Substitutions in a minibinder against a DUF4178 domain-containing protein

Our target was a DUF4178 domain-containing protein, with this sequence: MSFFDDVPVPDRPRQPENVPPAWSGPPPDELPEVVSVGQFLKRSGQMVMAVKSVEVFSTGCWINLVWSVRRAKETDREWSLLTGRSFDHPHRANAYPDDGGLRIGVAFADGRKTTTTQLHPGMFDGTEPVAGPVLLRSGGGGGSSSDSHAVSNSTLWLWPLPAEGDIRVVVQWDDLGMAEQSVVIEGGLLAEAAGKVQKYWVS

The starting minibinder had 75 residues: SPKEEAYKELLELVKELDKGPSVEGMKKVVDFLVKNIKSEAIVRITVDQLAQNYMPESLRDEIKEYLERALEERR

At the site, binder helices 1 and 2 lay against a target stretch carrying Leu119, Pro121 and Phe124. Helix 3 ran from the target's Pro20 and Trp23 past Leu136 and Arg137 to Thr116. Every structure and outcome here was computed, and nothing was measured. Each mutant was built on, and compared with, the best design so far, which I'll call the reference.

We began with L11V+K19Y. In binder helix 1, Leu11 rested on target Leu119, while Lys19 grazed target Tyr96. This mutant was predicted to be a worse binder than the reference. It could not be placed reliably on the target. The shorter valine may have covered Leu119 less well, but the substitutions were not separated.

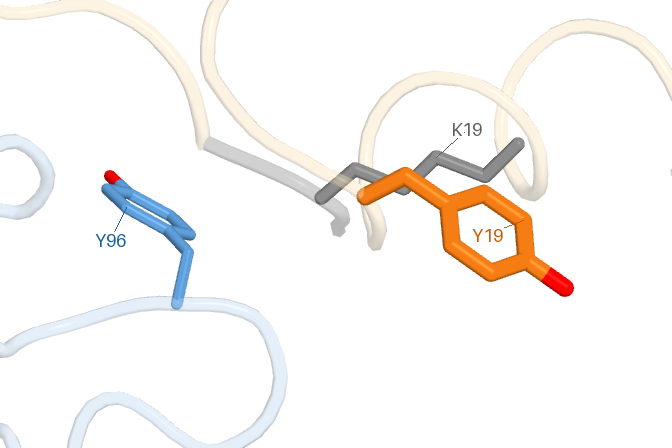
K19Y near target Tyr96, with the old side chain gray, the new one orange and target residues blue. Dashes in these pictures mark polar contacts in a single prediction; the description keeps to bonds found in a majority of the models.

V14W changed another helix 1 residue that touched target Leu119. Judged against the reference, it conferred greatly diminished predicted binding. No dependable complex emerged, and I suspect the indole was too large for the space that valine had filled.

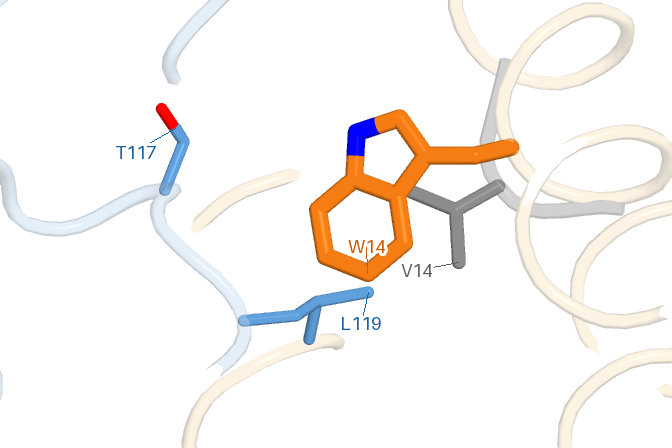
V14W laid onto the earlier design's pose, beside target Thr117 and Leu119.

Next came Y7M+N53R. Binder Tyr7 lay against target Leu119 and Pro121 and hydrogen-bonded to the Leu119 backbone. Binder Asn53, in helix 3, met target His91 and Thr117 and bonded to the Thr116 backbone. With this pair, predicted affinity fell sharply. The binder's position became uncertain, perhaps through losing the aromatic ring, the compact amide or both.

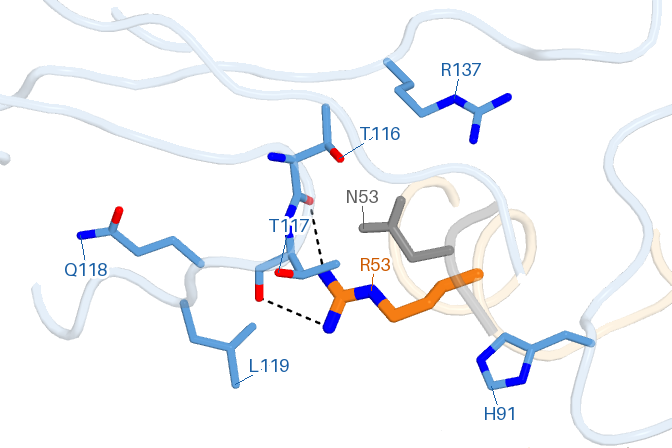
N53R among target His91, Thr116, Thr117 and Arg137.

D18W+F32V replaced binder Asp18, which brushed target Asn94 and Tyr96, and helix 2's Phe32, which leaned on target Phe124. Relative to the reference, the mutant was expected to bind worse. Its contacts were unresolved, though valine could plausibly have left the Phe124 ring less well covered.

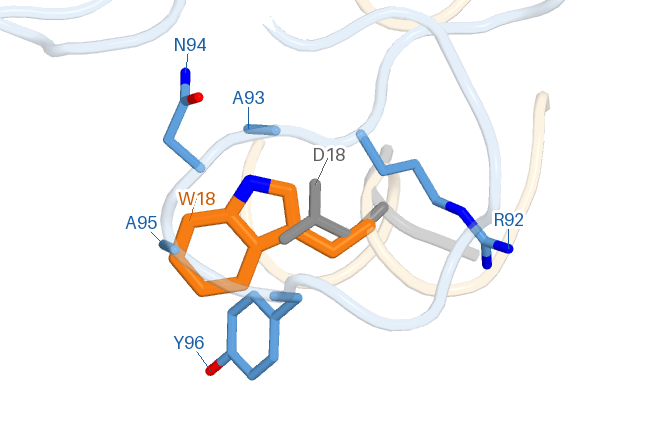
D18W beside target residues Arg92 through Tyr96.

P21W altered a binder loop residue in marginal contact with target Arg92. It made modelled binding weaker. With no trustworthy complex to inspect, I can only suggest that proline's rigidity had helped shape the turn after helix 1.

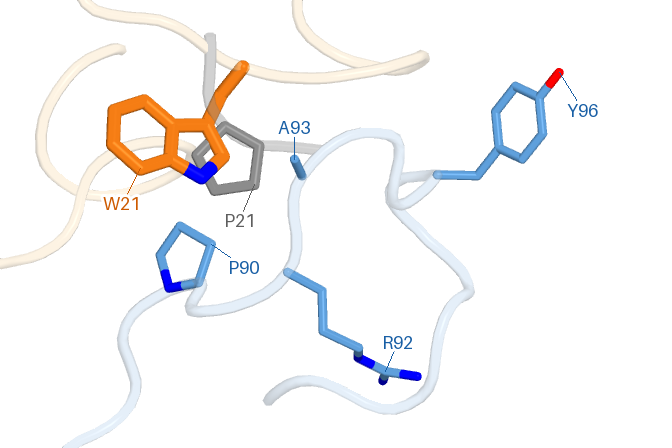
P21W near target Pro90, Arg92, Ala93 and Tyr96.

V14Y returned to the binder valine beside target Leu119. The mutant was computed to be a far worse binder than the reference. Like the tryptophan version, it had no clear placement, suggesting that this position lacked room for a large aromatic side chain.

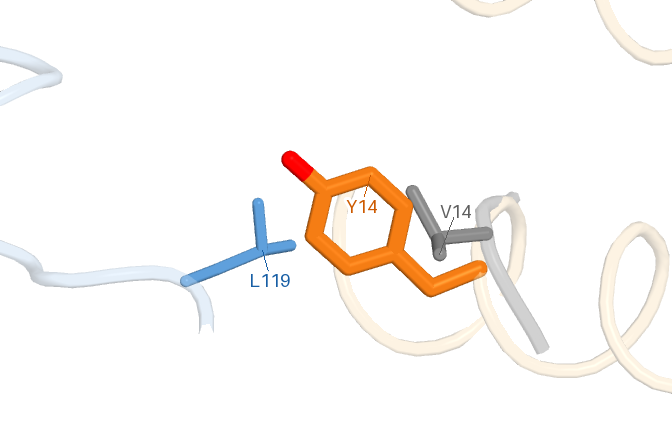
V14Y superimposed on the earlier design's pose, next to target Leu119.

I42T changed a helix 3 residue that sat against target Pro21. Judged against the reference, it conferred improved predicted binding, and it was carried forward. Thr42 now met target Met123, as did binder Ile37, while binder Glu57 lost a backbone hydrogen bond to target Asp88. The smaller, still branched side chain may have let the binder settle toward Met123.

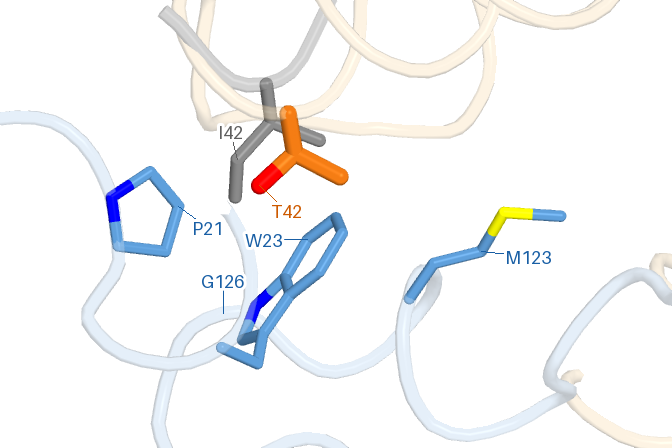
I42T with target Pro21, Trp23 and Met123.

Then came N53R+D61E. Binder Asn53 touched target Thr117 and hydrogen-bonded to Arg137 and the Thr116 backbone, whereas Asp61, in binder helix 4, had no consistent partner. Where these substitutions were made, computed affinity dropped steeply. No reliable arrangement was found. A long, positive arginine near target Arg137 seemed the likelier cause, although it was not tested alone.

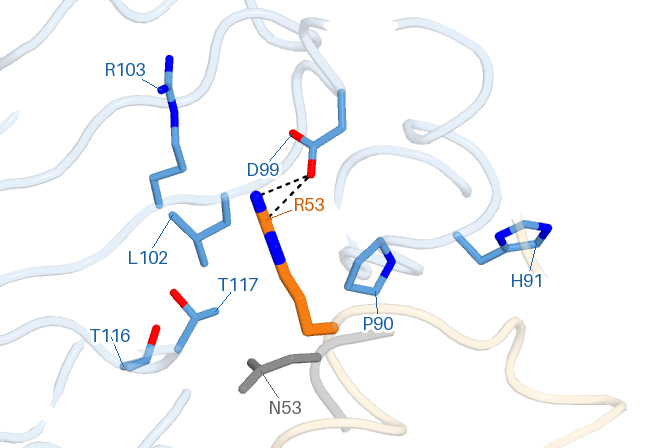
N53R with target His91, Arg103, Thr116 and Thr117.

K3Y+Q49M replaced binder Lys3, which formed a salt bridge with target Asp125, and helix 3's Gln49, which touched target Leu136 and bonded to the Arg137 backbone. The pair made predicted binding much weaker. The complex was poorly defined. Tyrosine lacks the charge and methionine lacks the amide, so either loss could have mattered.

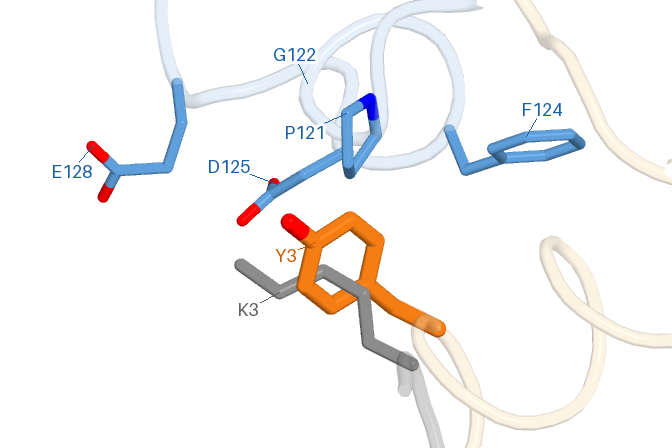
K3Y near target Phe124, Asp125 and Glu128.

In L10K+N53R, the old binder leucine nestled among target Leu119, Met123 and Phe124, and the asparagine bonded to target Thr116 and Arg137. Relative to the reference, this mutant was predicted to bind far worse. It had no convincing placement. Burying lysine in a hydrophobic patch would be costly, but N53R had also accompanied large losses without it.

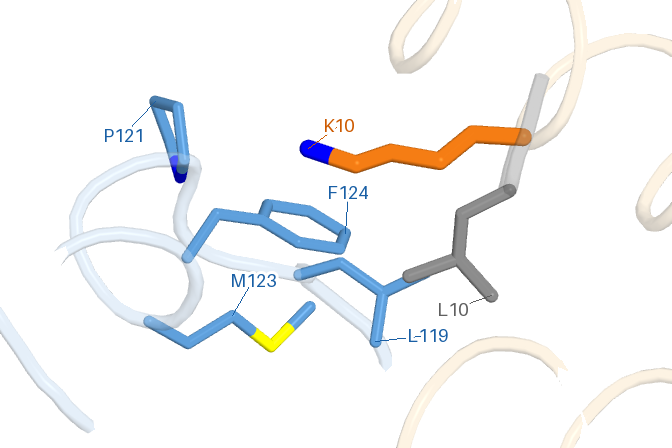
L10K laid onto the earlier design's pose, among target Leu119, Met123 and Phe124.

D18L+N36Y changed binder Asp18, then against target Ala95, and helix 2's Asn36, against target Phe124. It was modelled as a much worse binder than the reference. Leu18 reached target His91 and Tyr96, Tyr36 stayed on Phe124, and binder Leu10 lost target Met123. The new side chains may have shifted the binder, though these contacts hardly explained so large a loss.

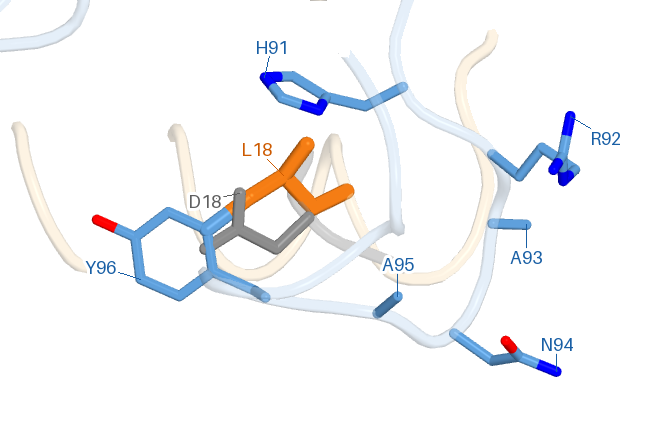
D18L beside target His91, Ala95 and Tyr96.

T46P+Q49T lay within binder helix 3, where Thr46 touched target Met123 and Gln49 engaged target Leu136 and Arg137. Against the reference, it conferred severely diminished predicted binding. No bound position could be trusted. Proline probably disturbed the helix, and threonine may have been too short to reach the target backbone.

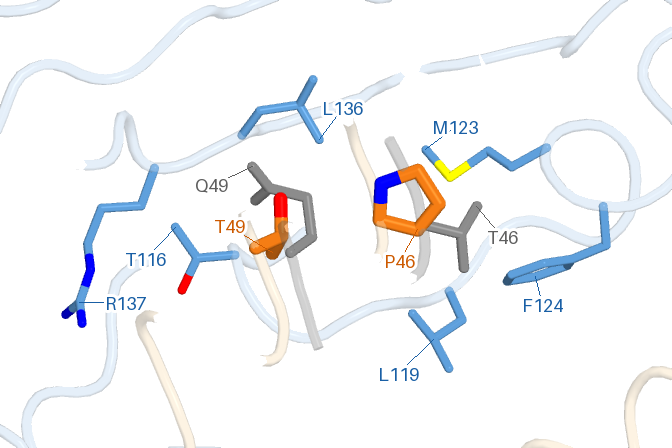
T46P+Q49T with target Met123, Leu136 and Arg137.

Q49N+R60Y changed that same glutamine, on target Leu136 and Arg137, along with helix 4's Arg60, which had no lasting target contact. With this pair, predicted affinity climbed, and both joined Thr42 in the reference. Asn49 kept Leu136 and hydrogen-bonded to the backbones of both target Thr116 and Arg137, while Tyr60 only skimmed target His89 and Arg137. Elsewhere, binder Lys3 traded its salt bridge with target Asp125 for a bond to that residue's backbone, and binder Asn53 lost its bond to Arg137. The shorter amide's bridging offered a plausible explanation, but Tyr60 may have contributed.

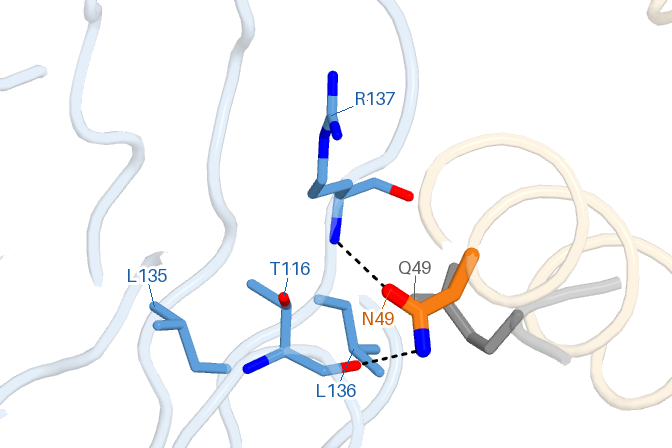
Q49N with target Thr116, Leu136 and Arg137.

Y54L replaced a helix 3 tyrosine that rested on target Thr117. Relative to the reference, it was expected to bind far worse. The new contacts could not be established, but leucine may have been unable to replace the ring's reach and broad surface.

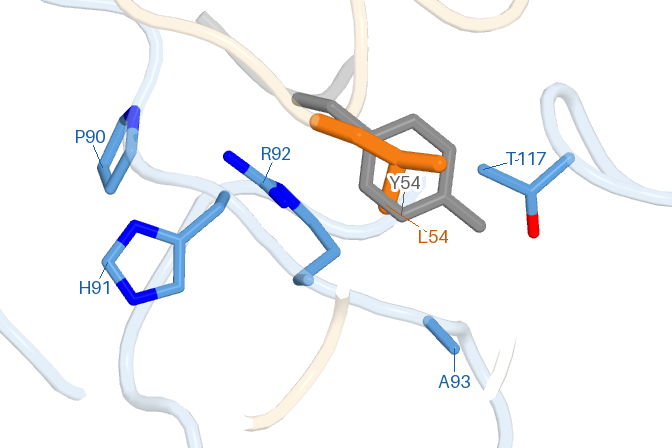
Y54L near target His91 and Thr117.

I45S changed the helix 3 isoleucine lying against target Ser24. It made computed binding much weaker. The binder found no well-defined position, possibly because a small polar serine left a gap where a hydrophobic side chain had been.

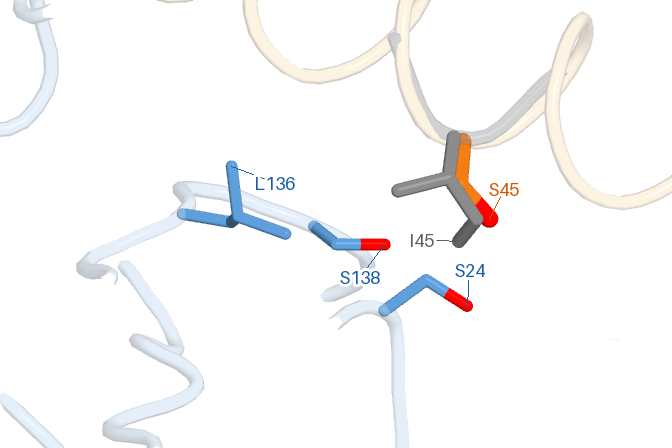
I45S overlaid on the earlier design's pose, with target Ser24, Leu136 and Ser138.

Next was Y7S+D18W. Binder Tyr7 contacted target Leu119, His120, Pro121 and Phe124, with its bond to the Leu119 backbone, and binder Asp18 bonded to the backbone of target Ala93. This was predicted to be a far worse binder than the reference. Its placement was unreliable. Removing the ring likely cost packing, although Trp18 could also have interfered.

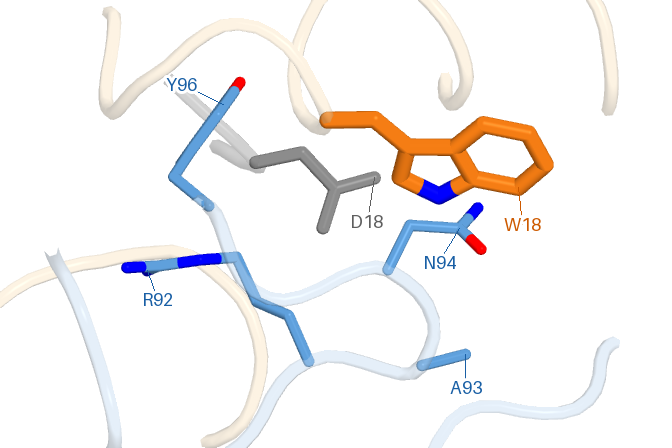
D18W near target Arg92, Ala93, Asn94 and Tyr96.

Y7F+A51M removed the hydroxyl from that same tyrosine on target Leu119 and enlarged helix 3's Ala51, which had no regular target partner. Judged against the reference, it conferred improved predicted binding, and both substitutions were kept. Phe7 retained the ring's contacts without the hydrogen bond, so that bond appeared dispensable. Met51 found no steady partner either, but binder Ile45 gained target Leu136 and binder Tyr54 gained target His91, while binder Lys38 lost a backbone bond to target Asp125. Either substitution might have adjusted the fit.

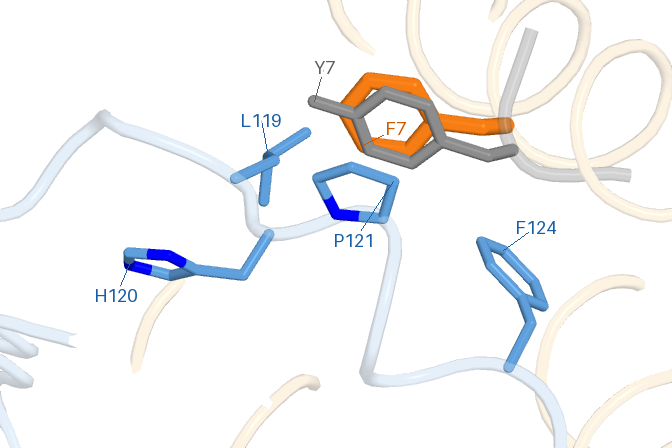
Y7F against target Leu119, His120, Pro121 and Phe124.

D18A+F32L changed binder Asp18, now against target Arg92, and binder Phe32, still against target Phe124. Where this pair was introduced, modelled affinity fell a long way. Ala18 made no persistent contact, and Leu32 scarcely reached Phe124, although binder Lys3 and Leu33 now met it. In helix 3, Ile45 lost target Leu136 and Asp48 lost target Ser138, suggesting that the disturbance had spread across the interface.

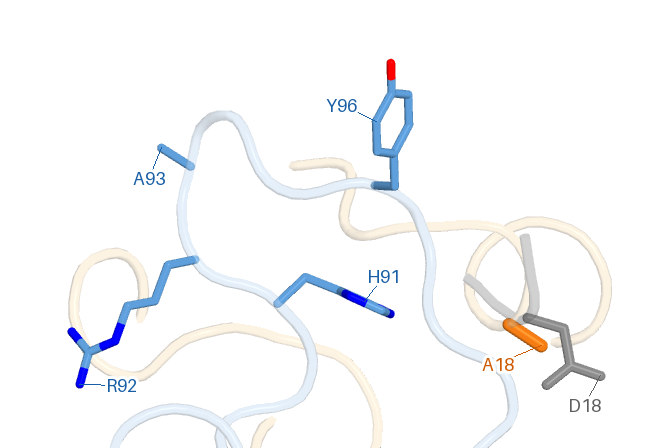
D18A beside target His91, Arg92, Ala93 and Tyr96.

The best design overall therefore carried Y7F+I42T+Q49N+A51M+R60Y. It had a confidently modelled interface and was predicted to bind far better than the start.

Here is its sequence: SPKEEAFKELLELVKELDKGPSVEGMKKVVDFLVKNIKSEATVRITVDNLMQNYMPESLYDEIKEYLERALEERR

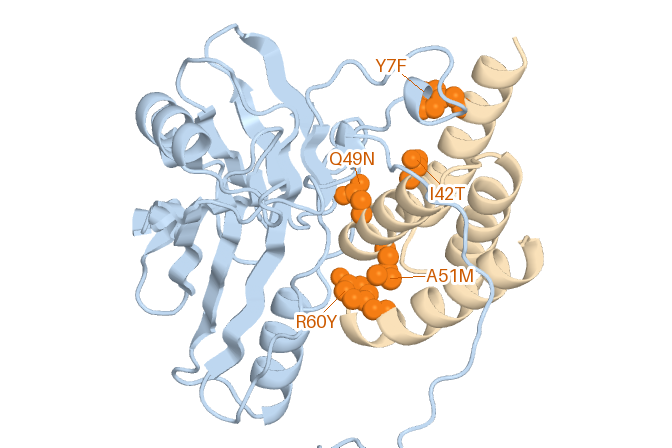
The final complex, with the target pale blue, the binder pale orange and side chains that differ from the start as orange spheres.

So what did this target want from a binder? The predictions favored a hydrophobic cover over target Leu119, Met123 and Phe124, built from binder aromatics at 7 and 32, leucines at 10 and 11, and a compact valine at 14. Along helix 3, they favored threonine at 42, hydrophobic bulk at 45 and tyrosine at 54. Short amides at binder positions 49 and 53 suited the target backbone around Thr116 and Arg137, with binder Asp48 bonding to target Ser138 nearby.

The clearest things to avoid, from single substitutions in the binder, were large aromatics at 14, tryptophan at 21, serine at 45 and leucine at 54. Less directly, because these came in pairs, the predictions argued against losing the rings at 7 or 32, placing positive charge at 10 or 53, replacing Asp18, or putting proline into helix 3.